Q: The target is beta-lactamase from Campylobacter mucosalis: MRKFLFFAIFVSAFGFDIDDLDKGMDALRKEDYKTAFEIFHIGCEADDALACEELGMMYVNNEVPSELDAREQKAKIGLEYFLKSCEKLEYMNACDDIVSLKGEFMPLFGAEIFNRASKKYDELLTEFKSDTNTSE

The starting binder is a nanobody: EVQLAESGGGLVEPGGSLRLSCAASGRTSGIVAMGWGRQAPGKQRELVATIFRNGTTDYVDSVKGRFTISRDNAKNTVYLQMNSLKPEDTAVYYCNAVVFRTPYDVVTSWGQGTQVTVSS

Predicted complex (target, then binder):
Amino acid sequence: MRKFLFFAIFVSAFGFDIDDLDKGMDALRKEDYKTAFEIFHIGCEADDALACEELGMMYVNNEVPSELDAREQKAKIGLEYFLKSCEKLEYMNACDDIVSLKGEFMPLFGAEIFNRASKKYDELLTEFKSDTNTSE
Amino acid sequence: EVQLAESGGGLVEPGGSLRLSCAASGRTSGIVAMGWGRQAPGKQRELVATIFRNGTTDYVDSVKGRFTISRDNAKNTVYLQMNSLKPEDTAVYYCNAVVFRTPYDVVTSWGQGTQVTVSS
């Protein structure tokens, strides 16, 4: 693990923050999917793992305006955003989101992706517990 | 951002049982874990039970085998089944949720608390 990656990530996070994420969540709640998509797409391009997760969720929930109506194509695109969030950006909730797709999408995606996501979640959870194991 | 609503506390005799419930609302997609803490008068708050998104659980040693945490993911509700209650279990029980605020940082939200009294 290299410390320099953490410092670079902190610098890039200044361009998309929790206030921006909250605006996207507000748009979703109002079913303003165009606005939500634009916000989360900008956030995911800026390597915000929470924005990537939300964008993936919009694809899976069929909440993205798209010329492609096929459920399978939207699910494939959603998986790619979840994989960025889970594997590249190491956000453990996105790894669990992939695992949760197993029931509906096993035939389309095969078992390997779900096993890999489950393993990544467990690794990240172990690190999370180690980092946050303090008295409260 | 995340609101927690607890219920199920009360007065019970030693050896009795209670079931606590906690419903989460708001930005629940960011939740890492939900659980329970407790605080007896004059003592520090202690974590009691935690359940993570993958269903794994952690307990403080003093409640292992007696308390069980579980979750209904469809409703974002966690439960604490408390069996074989002892006077030492008397405390205010607080639901909590650990929530990602940013990709690098979490915050813990706490409920208002529900009193559990084991009297003898």

How does it sit?

A: All structures and binding outcomes here are computed predictions, not measurements. Numbering runs sequentially along each chain, without an antibody scheme.

The site is mostly helical. In the binder's CDR1, S29 and I31 make backbone hydrogen bonds with target N93. In CDR2, R53 forms salt bridges with target D96 and D97, D58 pairs with target K129, and F52 lies against target L125, F128 and K129. In CDR3, F100 covers target Y91, M92 and N93, P103 meets target A49 and L50, and V106 touches target F128.

Q: Report the expected outcome of the first round, V32W+N54A.

A: Binder V32 rests on target M92 and F128, while N54 touches target Y121 and hydrogen-bonds to D122. Predicted binding is improved, making this the current lead. W32 also reaches target L125, and A54 keeps Y121 but loses D122. The pose shifts, bringing binder R27 onto target L21 and breaking binder D58's salt bridge. Extra hydrophobic burial may outweigh the losses, though neither substitution is isolated.

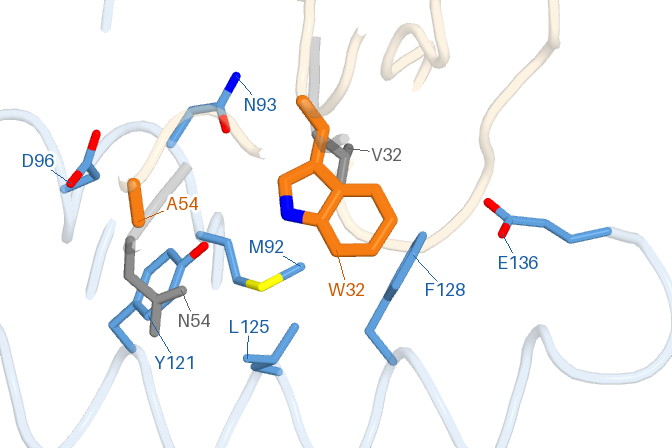
V32W+N54A, with old side chains gray, new ones orange, and target residues including M92, Y121, L125 and F128 blue. In every panel, a dashed line is a polar contact in that particular model; the description keeps to bonds found in a majority of the models.

Q: How does S29G+I31S rate?

A: Both binder residues make backbone hydrogen bonds with target N93, and S29 also bonds to target E54. Harmful, most likely, so the lead stays. S31 keeps its backbone bond, but G29 only grazes target M25 and E54. Glycine lacks serine's hydroxyl and may also loosen the loop.

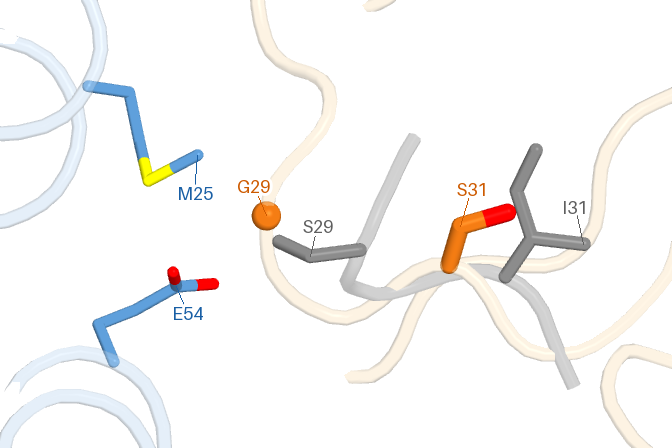
S29G+I31S beside target M25 and E54.

Q: Is R53V+R101V expected to strengthen binding?

A: In the lead, R53 bridges to target E53, D96 and D97, while R101 in CDR3 brushes target I18 and L50. No, it is predicted to weaken binding greatly and is dropped. No reliable pose emerges. Losing a positive charge beside three carboxylates is a plausible cause.

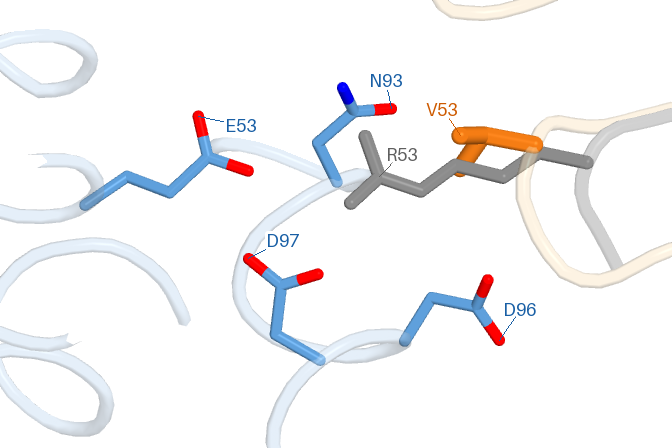
R53V with target E53, N93, D96 and D97.

Q: Would G30L+R53Q compromise the hold?

A: Binder G30, in CDR1, skims target Y91 and N93, and R53 faces the acidic cluster. Yes, likely severely, so the lead stands. The binder's placement becomes uncertain. Glutamine can hydrogen-bond but cannot form salt bridges, and leucine may crowd the loop.

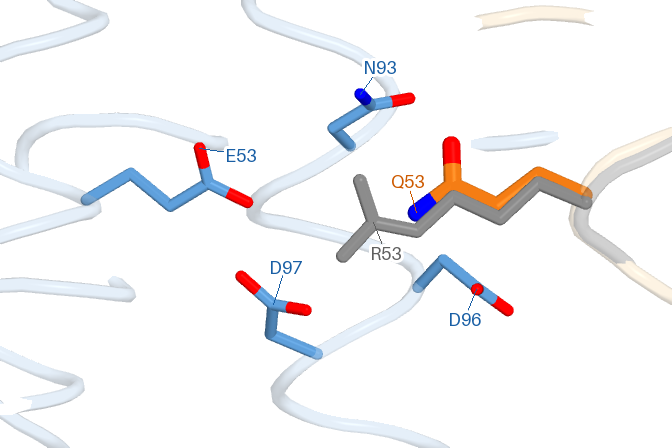
R53Q overlaid on the earlier pose, near target E53, D96 and D97.

Q: What is expected of W32L+R53G+F100L+Y104L?

A: Besides R53's salt bridges, this involves binder W32 and F100, which share target M92 and F128, and Y104, lightly touching target L89 and E90. Predicted binding is far poorer than the lead's, and nothing carries forward. Without a dependable pose, lost charge and lost aromatic packing both remain possible explanations.

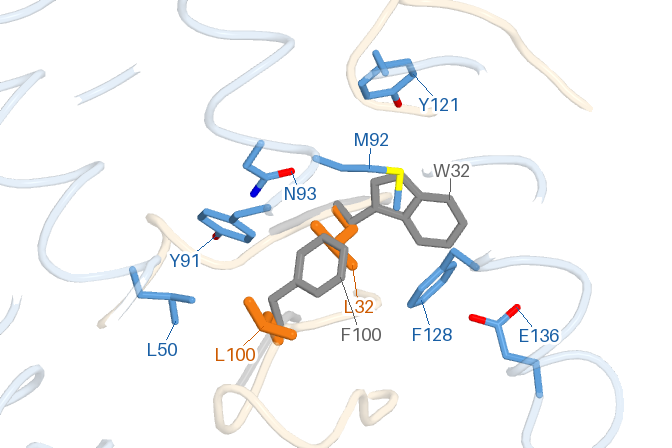
W32L+F100L on the earlier pose, with target Y91, M92, N93 and F128.

Q: Rate R27N+P103L.

A: Binder R27, in CDR1, lies along target L21 and M25, and P103 sits against target A49, L50 and Y91. Very harmful, most likely, and it is set aside. The new contacts cannot be trusted. Asparagine has less reach than arginine, and removing proline may relax a useful bend in CDR3.

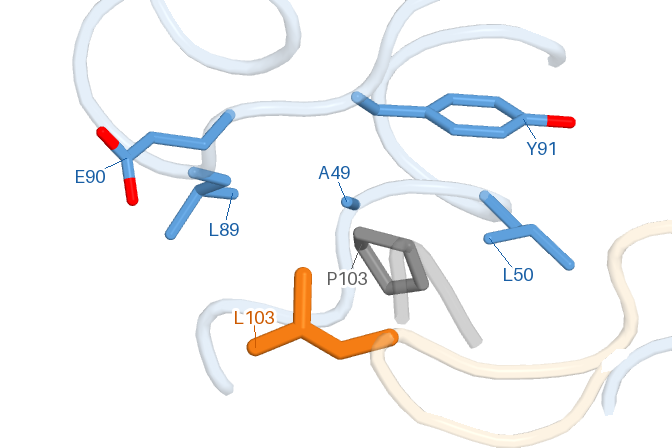
P103L on the earlier pose, beside target A49, L50 and Y91.

Q: Is I31L+R53V+R101K predicted to strengthen binding?

A: Binder I31 bonds through the backbone to target N93, R53 engages the acids, and R101 makes only glancing contact. No, binding is expected to be much weaker, leaving the lead unchanged. No convincing pose forms. Two substitutions are conservative, so suspicion falls on R53V.

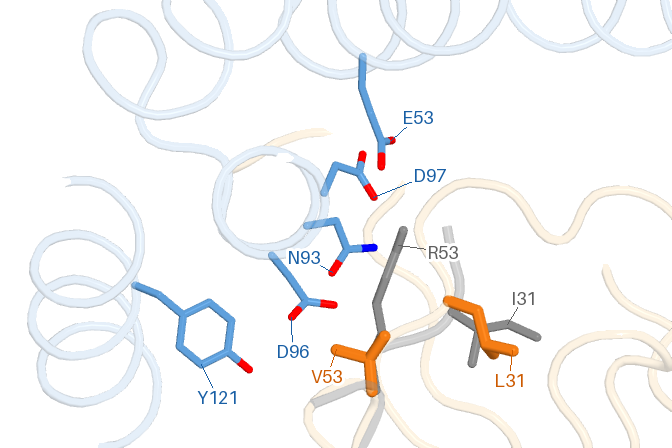
I31L+R53V on the earlier pose, near target N93, D96 and D97.

Q: Would R27I+G30F+R101H+P103H loosen the hold?

A: Binder R27 contacts target L21 and M25, and P103 contacts target A49, L50 and Y91, while G30 and R101 hardly engage. Yes, likely by a lot, so the lead remains. The pose is too uncertain to explain why, although phenylalanine could be hard to fit where glycine sits.

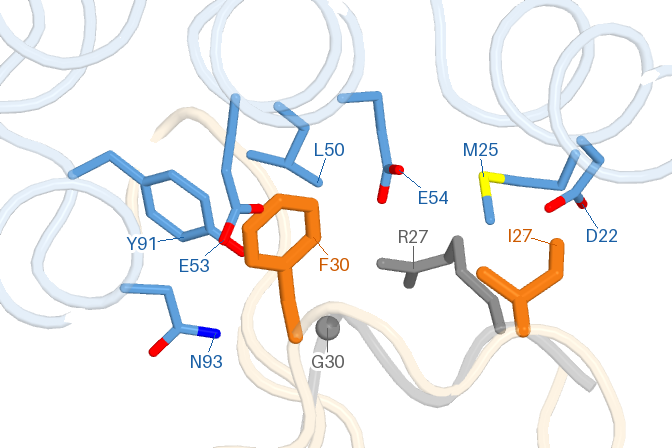
R27I+G30F on the earlier pose, with target M25, E54, Y91 and N93.

Q: Report the expected outcome of W32S+F100H+R101F.

A: Binder W32 covers target M92, L125 and F128, F100 spans target Y91, M92, N93 and F128, and R101 grazes target I18 and L50. Binding is predicted to improve, and this becomes the current lead.

S32 makes only faint contacts, H100 keeps just target Y91, and F101 settles on target I18. Binder F52 regains target L125 and K129, and A54 gains a backbone hydrogen bond to target Y121. A smaller residue 32 may let CDR2 seat better, but the three effects cannot be separated.

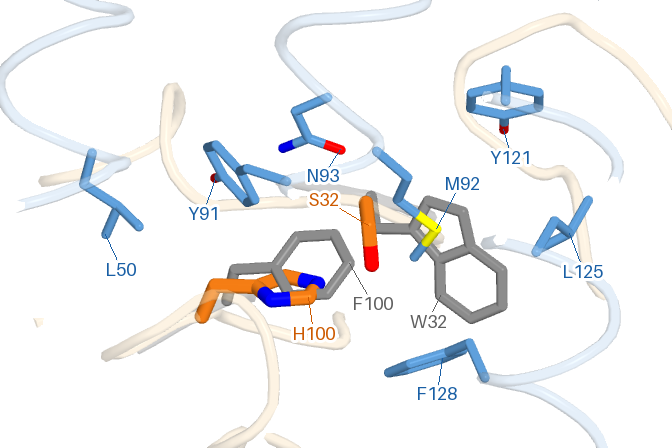
W32S+F100H among target Y91, M92, L125 and F128.

Q: How would you rate F101L+T102V+P103T?

A: In the binder's CDR3, F101 meets target I18, T102 brushes target L50, and P103 rests on target A49, E90 and Y91. Strongly harmful, most likely, so it is discarded. There is no trustworthy pose. Two adjacent beta-branched residues, with the proline gone, might favor another loop shape.

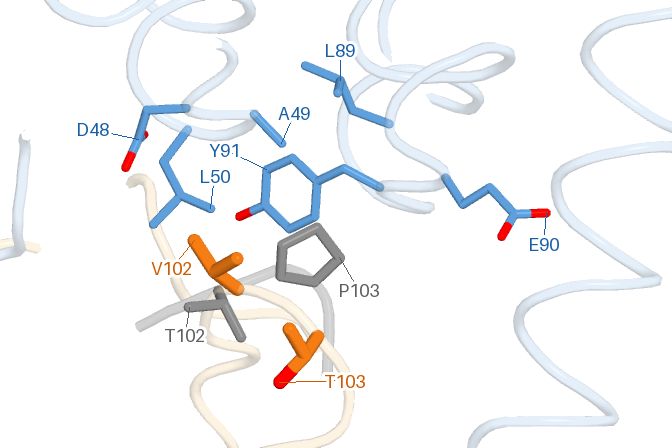
T102V+P103T on the earlier pose, near target A49, L50, E90 and Y91.

Q: Is F52R+R53G+V98I expected to tighten binding?

A: Binder F52 touches target L125 and K129, R53 pairs with the acids, and V98 in CDR3 meets target F128. No, predicted binding weakens sharply, and the lead stays. The placement is unreliable, but an arginine one position over apparently fails to stand in for R53.

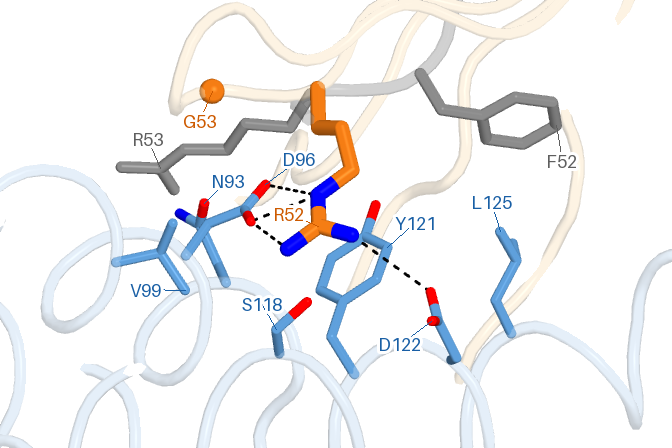
F52R+R53G with target D96, Y121, D122 and L125.

Q: Would S32A+F52Y+R53A compromise the hold?

A: Binder S32 skims target M92, N93 and F128, while F52 and R53 sit as just described. Yes, likely badly, so it is not kept. No clear pose results. Removing the arginine is the most drastic chemical change and the likeliest cause.

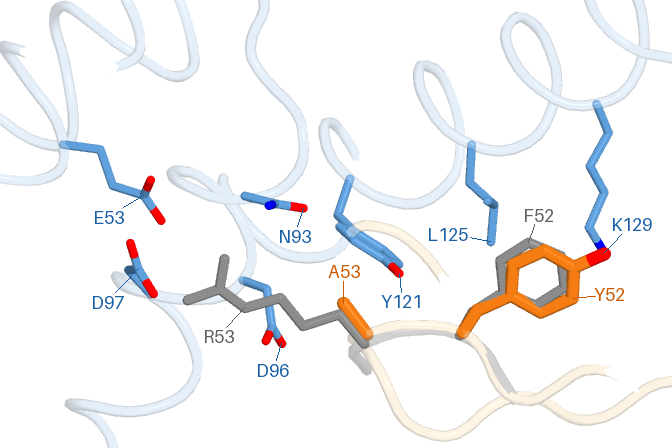
F52Y+R53A on the earlier pose, beside target D96, D97, L125 and K129.

Q: What is the expectation for F52Y+P103L?

A: Binder F52 lies on target L125 and K129, and P103 on target A49, E90 and Y91. Predicted binding is impaired, and the lead is retained. Y52 keeps both partners, whereas L103 loses target E90. That points tentatively to the proline's shape, though tyrosine's hydroxyl could also carry a cost.

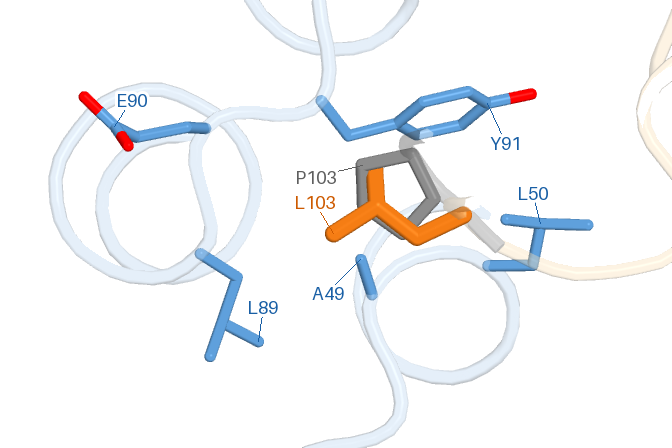
P103L with target A49, E90 and Y91.

Q: Rate F52M+A54F+F101L+P103K.

A: Binder F52 and P103 have those same partners, with A54 against target Y121 and F101 against target I18. Very harmful, most likely, and none is adopted. No credible pose is available to explain it. Crowding at binder position 54 and a more flexible CDR3 are both possible.

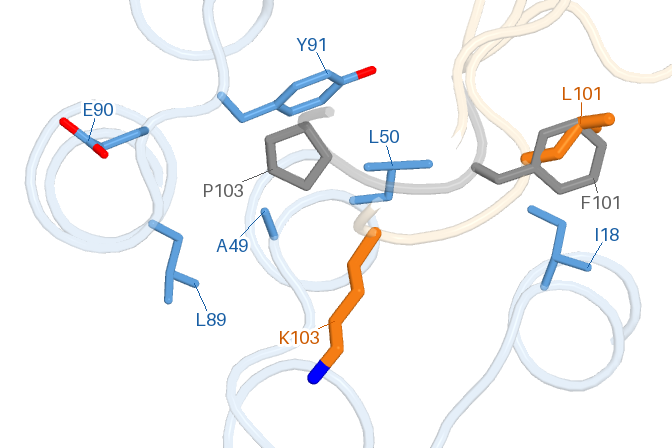
F101L+P103K on the earlier pose, near target I18, A49, E90 and Y91.

Q: Is S32A+A54N+H100F+F101R expected to strengthen binding?

A: Binder S32 touches little, while A54, H100 and F101 meet target Y121, Y91 and I18 respectively. Yes, likely, and it becomes the current lead. A32 stays lightly engaged, N54 hydrogen-bonds to target D122, F100 spreads over target Y91, M92, N93 and F128, and R101 keeps target I18. Binder R53 trades its bridge to target E53 for contacts with Y121. Broader aromatic packing and the restored hydrogen bond may both contribute.

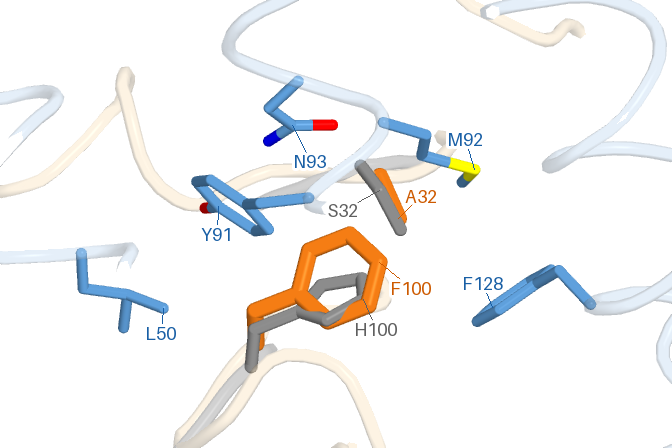
S32A+H100F among target Y91, M92, N93 and F128.

Q: Which design is best overall?

A: The lead from that round: EVQLAESGGGLVEPGGSLRLSCAASGRTSGIAAMGWGRQAPGKQRELVATIFRNGTTDYVDSVKGRFTISRDNAKNTVYLQMNSLKPEDTAVYYCNAVVFRTPYDVVTSWGQGTQVTVSS

It descends through rounds 1, 9 and 15, but reversions leave V32A as its only difference from the start. Its predicted binding is far better, which isolates that substitution's benefit. Alanine itself touches little, so it may work by letting its neighbors settle. Binder F100 now reaches target F128, R27 lies on target L21 and M25, and framework K75 pairs with target D96.

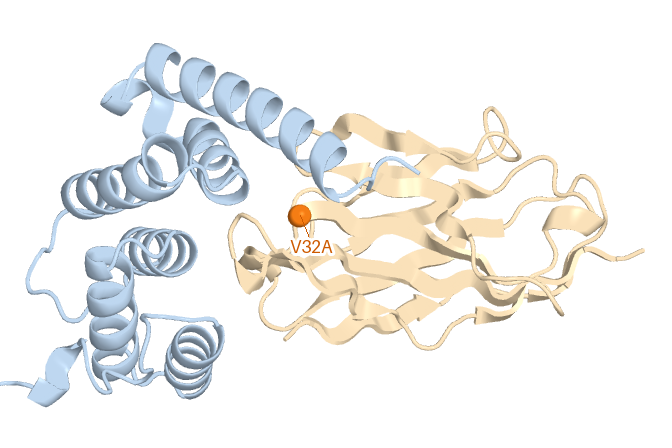
The whole final complex, with the target pale blue, the binder pale orange and the V32A side chain as orange spheres.

Q: What does this target want from a binder?

A: The predictions favor arginine at binder position 53, facing target D96 and D97, and proline at 103, against target A49, L50 and Y91. Every variant replacing either fares worse, usually far worse, although each carries other substitutions too.

They also favor phenylalanines at binder positions 52 and 100, covering the target's L125, F128, Y91 and M92, and hydrogen-bonding side chains at 29 and 54, serine for target E54 and asparagine for target D122. Binder positions 54, 100 and 101 tolerate some alternatives. At 32, alanine is favored over valine, though tryptophan also appears in an improved design, so size alone is no rule.

The changes to avoid, on these predictions, are removing the charge at 53, replacing the proline at 103 and, less certainly, putting bulk in place of binder G30.